# Varying an antibody Fv against a dinitrogenase iron-molybdenum cofactor biosynthesis domain

A protein surface that mixes exposed aromatic rings, charged side chains and open loop backbone poses an awkward chemical problem. Covering its nonpolar parts is favorable, but each polar group buried along with them loses water and needs a new partner. The site studied here, on a bacterial dinitrogenase iron-molybdenum cofactor biosynthesis domain-containing protein, presented that mixture to an antibody Fv.

Target sequence: MKIAIESNDGVTIKSPFVRTTGYLVYDVEQSGITGTEFRKTESKQKTVGPVTKLPVMVNDCKTVISRGMNRGNLQSLKEKGIDVFITFKLSARDAVKFYLKENLINSKTLY

Starting Fv: VH: QVQLVESGGGVVQPGRSLRLSCAASGFTFSSYAMHWVRQAPGKGLEWVAVISASGGETYSVDSVKGRFTISRDNSKNTLFLQMNSLRAEDTAVYYCAKNNSDYVGSSAMDVWGQGTTVTVSS VL: QSVLTQPPSVSAAPGQKVTISCSGSSSKVTIDGLSWYQQLPGTAPKLLIYDATKRASGIPDRFSGSKSGTSTTLGITGLQTGDEADYYCGTRDSDSPGYVFGGGTKLTVL

The predicted pose of the binder on its target:
């Protein structure tokens, strides 16, 4: 399964008060975490209106980990069957470890 | 009707402990983060601590770290504040407050209890 | 060194308008998630405004919030003697799940 974390720098979970520009995505198996990928938005053009590819970027993910999101984004993810997990953690790595522990999923140190 | 009722305040000597409780009703308690906020006599509001909806994560103001522990029992709809090593500067009215659910990333305290008074004096 | 700065007091006559400012002086706070609270004498605080501009349920529209730059403003029109209270701004810290209040503003209705 895949778990995404809202991250603009690939290390921290973005502040809930800034626009999301990327996701850190962990691959998780029965044995634990098997991989990671940092997905950034391709569009930096602001003339195309407010259309974002954020829900499309995580369509293959079971869960999005966030420090908070607006209701529109939350609803869009829920309509796609994607769970949302809100955390107080600031580190993306700490957040995924905490999520896996809370859901009784074995976690291992990344490479 | 959404309601929060604090209890457990009292007069204690410095270095002693108190446990505050906040009984919640009229909403799904386990769905909301909860706060403690205090107000010293004649002073402004000071935020003390927050706990996540599940109870799995907590955060507190530096002046109480290591002394105060926020916790909750979702099966009993009750929020707690364990206050150890009390000091005179902890003298205040203590309020519990419910986090607003309109924005998951926005922290607004939309329901408050009436408060319980803690007095720390020798 | 308050992170949120409010005037200590404001006053106006019944029926008039008053504004109360709240300024964030640091990148540690954001005004987009800022709330306003009313505390009537001897009572618990009550939420008036959240997310800088949105009115809480049951709050009359003579209470309003606005933002500009690093500052927010609570506006109260048609002042009544019952509006005499302490008013606090508050927001979530940008770097932690912590919360911070301004120092408070005493509104006197003369």
């Amino acid at each position: 399964m895949k778990i995404a974390i809202e991250s603009n720098d690939g290390v921290t979970i973005k502040s809930p008060f800034v626009r999301t520009t990327g996701y850190l995505v962990y691959d998780v198996e029965q044995s634990g975490i098997t991989g990671t990928e940092f997905r950034k938005t391709e569009s930096k053009q602001k003339t195309v209106g407010p259309v974002t590819k954020l829900p499309v970027m995580v369509n293959d993910c079971k869960t999005v980990i966030s420090r908070g999101m607006n209701r529109g984004n939350l609803q869009s993810l829920k309509e796609k069957g994607i769970d949302v997990f809100i955390t107080f953690k600031l580190s993306a790595r700490d957040a995924v470890k905490f999520y896996l522990k809370e859901n009784l999923i074995n976690s291992k140190t990344l490479y | 009707q959404v309601q929060l009722v604090e209890s457990g305040g009292g007069v204690v000597q410095p270095g002693r402990s108190l446990r505050l409780s906040c009984a919640a009703s009229g909403f799904t308690f386990s769905s909301y983060a909860m706060h403690w906020v205090r107000q010293a006599p004649g002073k402004g509001l000071e935020w003390v601590a927050v706990i996540s909806a599940s109870g799995g994560e907590t955060y507190s103001v530096d002046s109480v770290k290591g002394r105060f522990t926020i916790s909750r029992d979702n099966s009993k709809n009750t929020l707690f504040l364990q206050m150890n090593s009390l000091r005179a500067e902890d003298t205040a009215v203590y309020y519990c407050a419910k986090n607003n659910s309109d924005y998951v990333g926005s922290s607004a305290m939309d329901v408050w209890g009436q408060g319980t008074t803690v007095t720390v004096s020798s | 060194q308050s992170v949120l700065t409010q005037p200590p007091s404001v006053s106006a006559a019944p029926g008039q308008k008053v504004t109360i400012s709240c300024s964030g002086s640091s990148s540690k706070v954001t005004i987009d998630g800022l709330s306003w609270y009313q505390q009537l004498p001897g009572t618990a605080p009550k939420l008036l405004i959240y997310d800088a501009t949105k009115r809480a349920s049951g709050i009359p529209d003579r209470f309003s919030g606005s933002k500009s730059g690093t500052s927010t403003t609570l506006g109260i029109t048609g002042l009544q003697t019952g509006d005499e209270a302490d008013y606090y701004c508050g927001t979530r810290d940008s770097d932690s799940p912590g919360y911070v209040f301004g120092g408070g503003t005493k509104l006197t209705v003369l």

All structures and effects on binding were computed, and none was measured in an experiment. Numbering is sequential along each chain. Binder residues are marked VH or VL, and unmarked residues belong to the target. Each design was built on and compared with the baseline, the best design up to that point.

## VH E57W

Introducing VH E57W gave a large decline in predicted binding. In the starting Fv, VH Glu57 of CDR-H2 hydrogen-bonded to Thr87 and to the backbone of Phe88 and Lys89, while lying against Thr87, Phe88 and Phe98. The tryptophan variant could not be placed reliably on the target. An indole cannot accept hydrogen bonds as a carboxylate does, which may explain the loss. The baseline was kept.

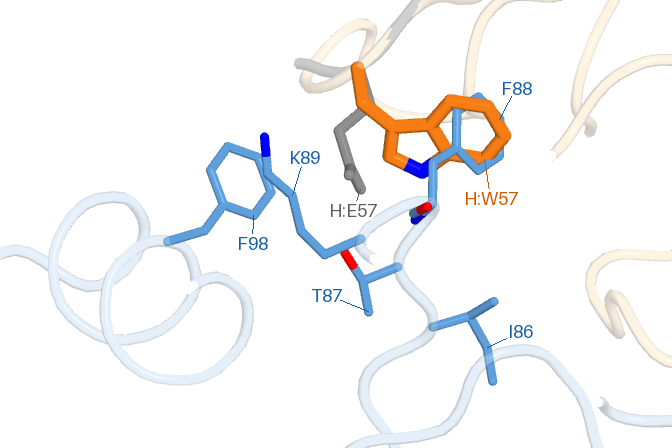
VH E57W laid onto the earlier pose near target Thr87, Phe88, Lys89 and Phe98, with the old side chain gray, the new one orange and target residues blue. Each close-up shows one of several predicted models, with close polar atoms joined by dashes; only those that persist from model to model count as bonds in the text.

## VH I51V and E57M

When VH I51V and E57M were applied, modelled binding fell steeply. VH Ile51 in CDR-H2 had only grazed Phe88, and the new complex was too uncertain for its contacts to be read. Methionine has roughly the reach of glutamate without the carboxylate, so lost hydrogen bonds seemed the likelier cause, although the changes were not separated. Neither was retained.

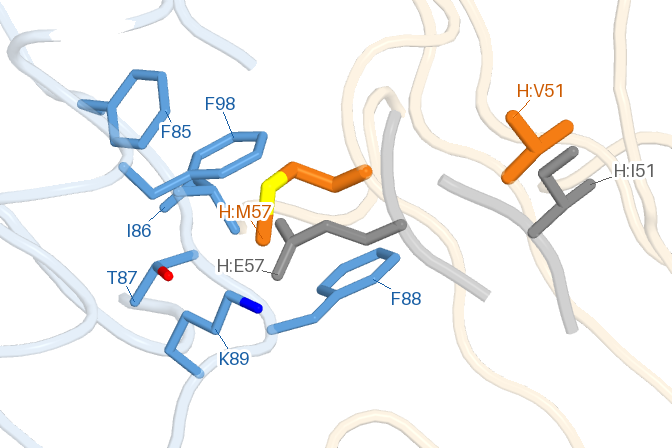
VH I51V and E57M with the target stretch from Phe85 to Lys89 and with Phe98.

## VH E57F

Variant VH E57F was predicted to be strongly affinity-lowering. A phenyl ring might have seemed a match for Phe88 and Phe98, but it could not replace the hydrogen bonds to Thr87 and the adjoining backbone, and no dependable binding geometry emerged. The position apparently needed polar recognition despite its aromatic neighbors. Glutamate stayed.

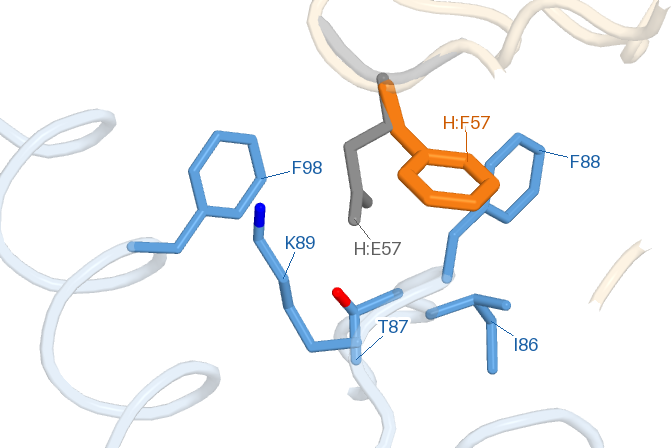
VH E57F laid onto the earlier pose beside target Thr87, Phe88 and Phe98.

## VL D93L

With VL D93L, predicted binding improved over the baseline. VL Asp93 in CDR-L3 had made no persistent contact, and leucine merely brushed Arg67. Elsewhere, VH Val104 in CDR-H3 gained contacts with Arg71 and Leu74. The local contacts did not explain the gain, though a small resettling of the Fv could have contributed. This design became the baseline.

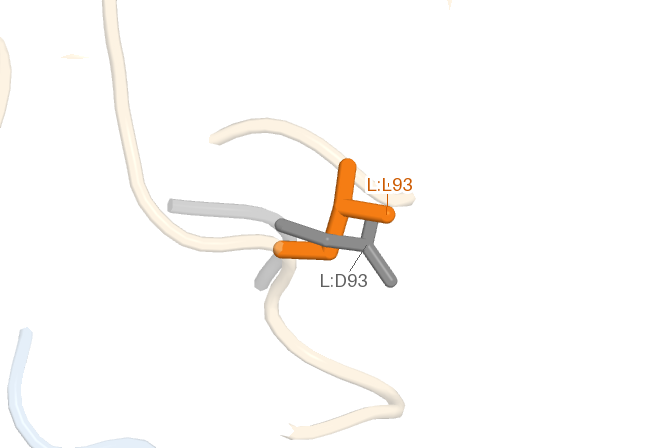
VL D93L, with no target residue close enough to be drawn.

## VH Y32W

Introducing VH Y32W produced a decline in computed binding. Tyrosine and tryptophan at this CDR-H1 position both made only glancing contact with Arg71. The larger ring therefore added no evident interaction, but the contacts did not reveal why it did worse. The change was dropped.

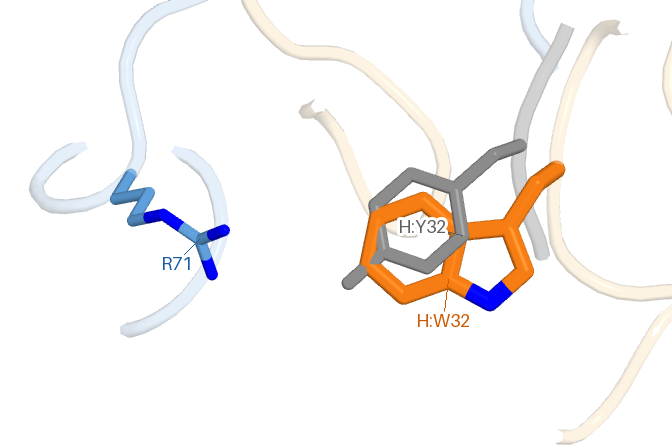
VH Y32W beside target Arg71.

## VH D102E and VL G33S

When VH D102E and VL G33S were applied, predicted binding went down. VH Asp102 in CDR-H3 had shared a backbone-to-backbone hydrogen bond with Arg71, whereas glutamate held no lasting contact. The backbone bonds from VH Ser101 to Arg71 and from VH Val104 to Met69 also disappeared, as did the contact between VH Tyr103 and Met69.

In CDR-L1, VL Ser33 met Phe17 more fully than glycine had. A disturbed CDR-H3 probably outweighed that gain, although neither change was tested alone. Both were left behind.

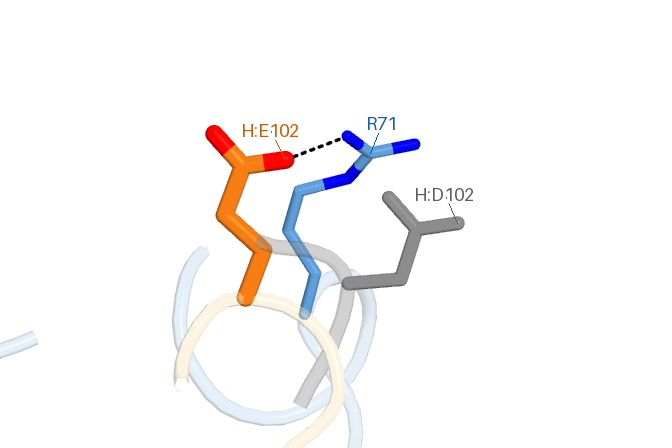
VH D102E beside target Arg71.

## VH E57L, V104Y and S107I

The variant carrying VH E57L, V104Y and S107I was computed to have much lower affinity. In the baseline, VH Val104 had bonded to the Met69 backbone and nestled among Arg71, Leu74 and Ile86, while VH Ser107, also in CDR-H3, had no consistent partner. The variant yielded no trustworthy complex. Losing the VH Glu57 carboxylate may have been enough, so little could be concluded about the other changes. The baseline stood.

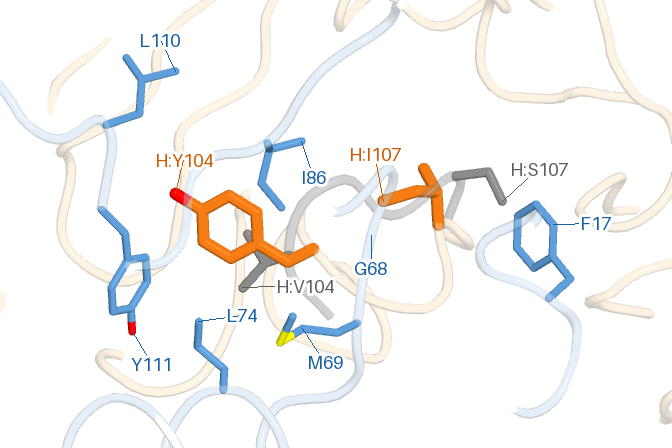
VH V104Y and S107I with target residues including Phe17, Met69, Leu74 and Ile86.

## VH G56R with VL T30P and R92M

With VH G56R, VL T30P and VL R92M, modelled binding improved greatly over the baseline. VH Gly56 in CDR-H2 had scarcely reached Phe98, whereas arginine lay against Glu102 and formed a salt bridge with it. In CDR-L1, VL Pro30 rested on Phe17, which threonine had only skimmed in the baseline.

VL Arg92 in CDR-L3 had contacted Phe17 and bonded to the Arg67 backbone, but it had also placed its positive charge near that of Arg67. Methionine gave up the bond, removed the charge and covered Pro16 as well as Phe17. In addition, VH Val104 gained side-by-side contact with Met69, and the VL Ser96 backbone bonded to Arg67.

Better charge matching and fuller nonpolar burial were both plausible reasons, but no single change could be credited. All three entered the baseline.

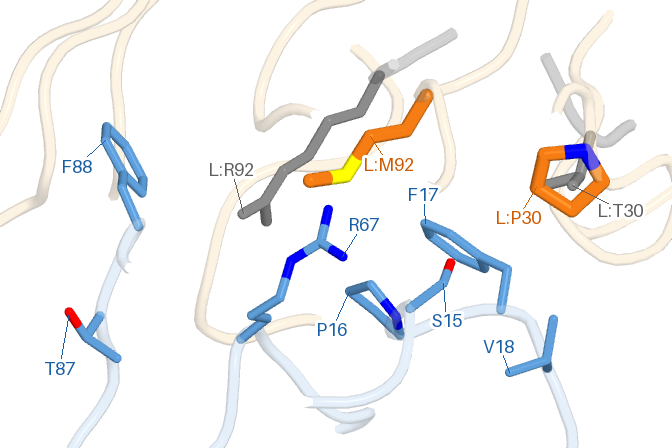
VL R92M and T30P with target residues including Pro16, Phe17 and Arg67.

## VH Y32W and E57Y

Introducing VH Y32W and E57Y brought a large decline in predicted binding. VH Tyr32 had by then settled against Arg71, and VH Glu57 still bonded to Thr87 and the Phe88 backbone. The variant's placement was unreliable. VH Y32W had already been unfavorable alone, and a tyrosine hydroxyl was presumably a poor substitute for the carboxylate. Neither change was kept.

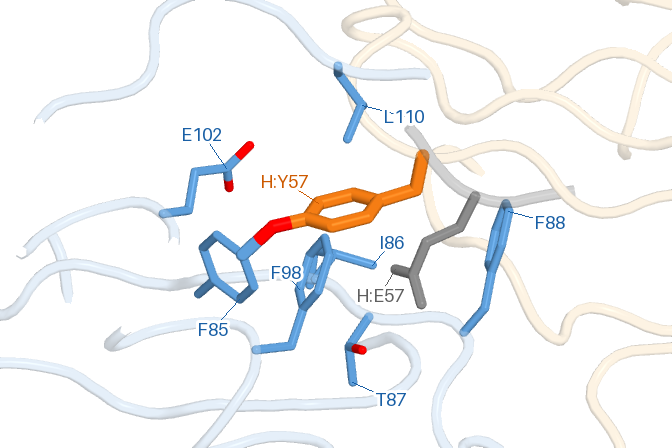
VH E57Y with target residues including Thr87, Phe88, Phe98 and Glu102.

## VH V50W

When VH V50W was applied, computed binding dropped sharply. VH Val50 in CDR-H2 had sat against Phe88, and tryptophan reached both Phe88 and Ile86. VH Tyr59 and VH Ser106 gained contact with Phe88, as did VL Met92 with Arg67. However, VH Ser52 and VH Glu57 lost their packing against Phe88. The bulky indole seemed to have rearranged a well-fitted pocket, at a cost the new contacts did not repay. Valine was retained.

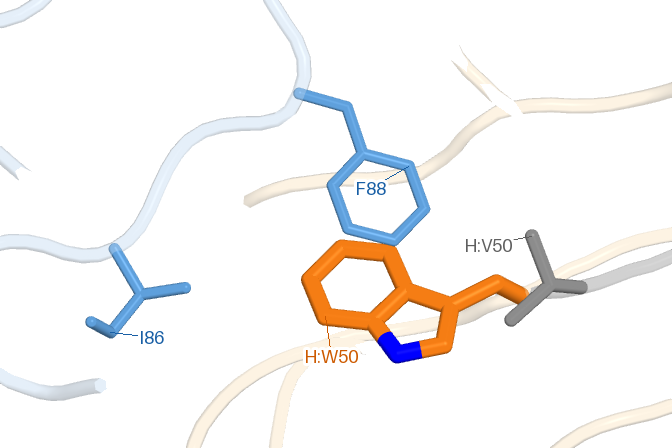
VH V50W beside target Ile86 and Phe88.

## VH Y103L and V104M

The variant with VH Y103L and V104M was predicted to be strongly affinity-lowering. VH Tyr103 had spanned Phe17, Met69 and Asn70, with its backbone bonded to Arg71. Leucine instead lay against Leu74 and Ile86, formerly partners of VH Val104, while methionine made only faint contacts from Gly68 to Arg71 and lacked the backbone bond to Met69.

Arg71 also lost its interactions with VH Tyr32, VH Ser101 and VH Asp102. The pattern suggested that CDR-H3 had slipped out of register, and the pair was discarded.

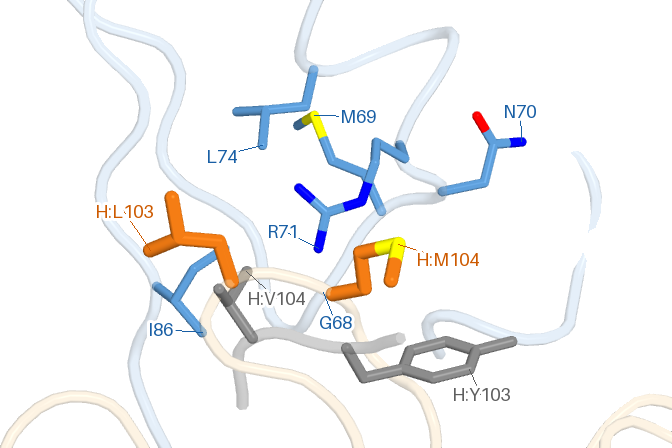
VH Y103L and V104M, with the old binder laid onto the new pose, near target Met69, Asn70, Arg71, Leu74 and Ile86.

## VL S94E and P97Y

With VL S94E and P97Y, modelled binding deteriorated greatly against the baseline. Both CDR-L3 positions kept their earlier interactions, a backbone bond to Arg67 at VL position 94 and contact with Phe88 at VL position 97. Glutamate also reached Ser15, and tyrosine bonded to the Arg67 backbone. These contacts did not account for the decline. Losing proline's rigidity or partly burying a charge might have been responsible. The baseline was unchanged.

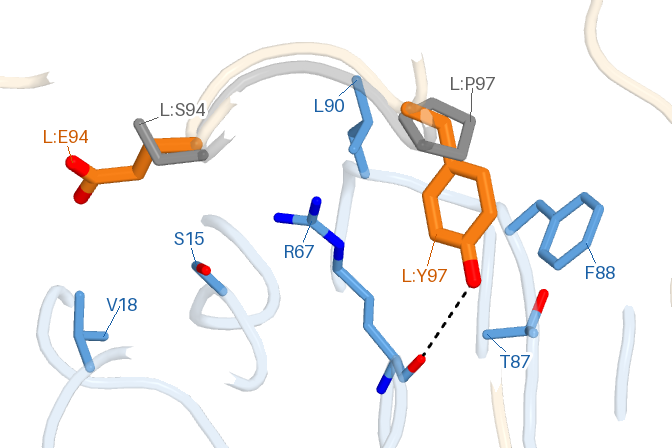
VL S94E and P97Y with target residues including Ser15, Arg67, Phe88 and Leu90.

## VH S106P and VL M92L

Introducing VH S106P and VL M92L gave an improvement in predicted binding. VH Ser106 in CDR-H3 had lightly touched Phe17, Arg67 and Phe88, whereas proline sat firmly against Phe88. VL Leu92 preserved methionine's contacts with Pro16 and Phe17. VL Pro97 gained Leu90, and VH Arg56 lost its close packing with Glu102 but kept the salt bridge.

Both new residues were less flexible than those they replaced, which may have lowered the cost of ordering the loops and side chains. They were carried forward together.

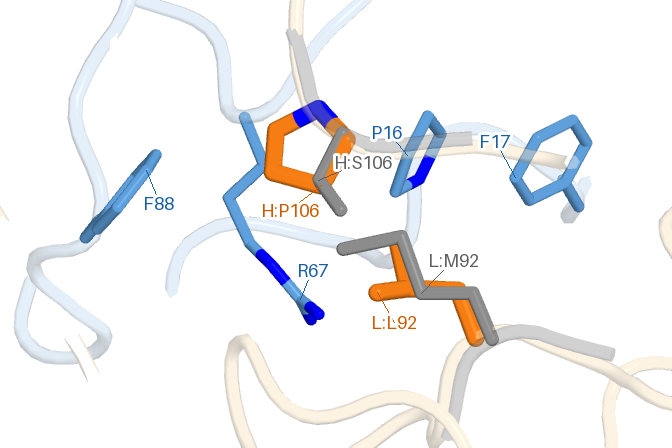
VH S106P and VL M92L with target Pro16, Phe17, Arg67 and Phe88.

## VH S101T

When VH S101T was applied, computed binding stayed about flat. This CDR-H3 position bonded to Arg71 through its backbone both before and after, which probably made the added methyl group unimportant. VH Arg56 regained its packing with Glu102, with no clear benefit. Serine remained in the baseline.

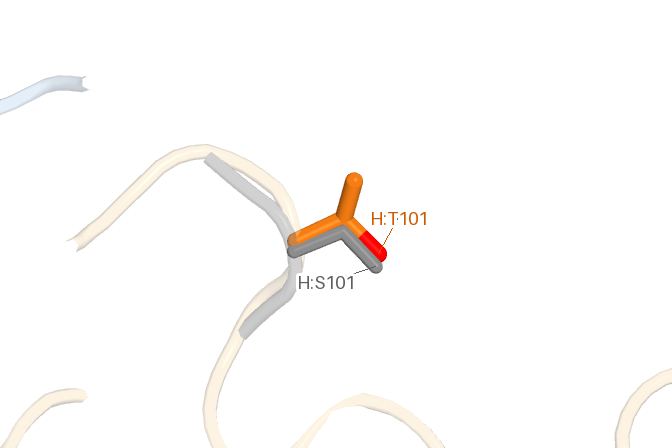
VH S101T, with no target residue near enough to be shown.

## The resulting Fv

The best design overall carried VH G56R and S106P together with VL T30P, R92L and D93L. It was predicted to bind far better than the starting Fv, and its interface was modelled with confidence.

Final Fv: VH: QVQLVESGGGVVQPGRSLRLSCAASGFTFSSYAMHWVRQAPGKGLEWVAVISASGRETYSVDSVKGRFTISRDNSKNTLFLQMNSLRAEDTAVYYCAKNNSDYVGPSAMDVWGQGTTVTVSS VL: QSVLTQPPSVSAAPGQKVTISCSGSSSKVPIDGLSWYQQLPGTAPKLLIYDATKRASGIPDRFSGSKSGTSTTLGITGLQTGDEADYYCGTLLSDSPGYVFGGGTKLTVL

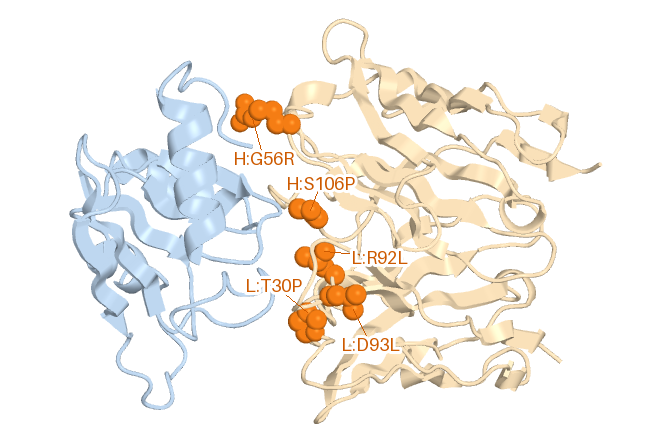
The whole final complex, with the target pale blue, the binder pale orange and side chains that differ from the start shown as orange spheres.

## What this target asked of a binder

The predictions favored glutamate at VH position 57, bonded to Thr87 and the Phe88 backbone. Every design that replaced it fared far worse, although only aromatic or nonpolar replacements were tried, several alongside other changes. Around the Phe88 ring, they favored the compact side chains of VH Val50, VH Ser52, VH Pro106 and VL Pro97.

Near Pro16, Phe17 and Arg67, the favored residues were nonpolar: VL Pro30, leucine or methionine at VL position 92, and VL Leu93. Opposite Glu102, the preferred designs carried a positive charge on VH Arg56. Of these choices, only VL Leu93 was tested alone.

Much of the remaining recognition used binder backbone, with CDR-L3 bonding to Arg67 and CDR-H3 to Met69 and Arg71. The predictions favored keeping VH Asp102, the aromatic VH Tyr103 and the small, branched VH Val104, while VH position 101 accepted serine or threonine. They argued against tryptophan at VH positions 32 and 50, the pairing of VL S94E with P97Y, and probably a positive charge beside Arg67. Extra contacts were a poor guide to predicted binding when they came at the expense of the Phe88 pocket or the CDR-H3 hydrogen bonds.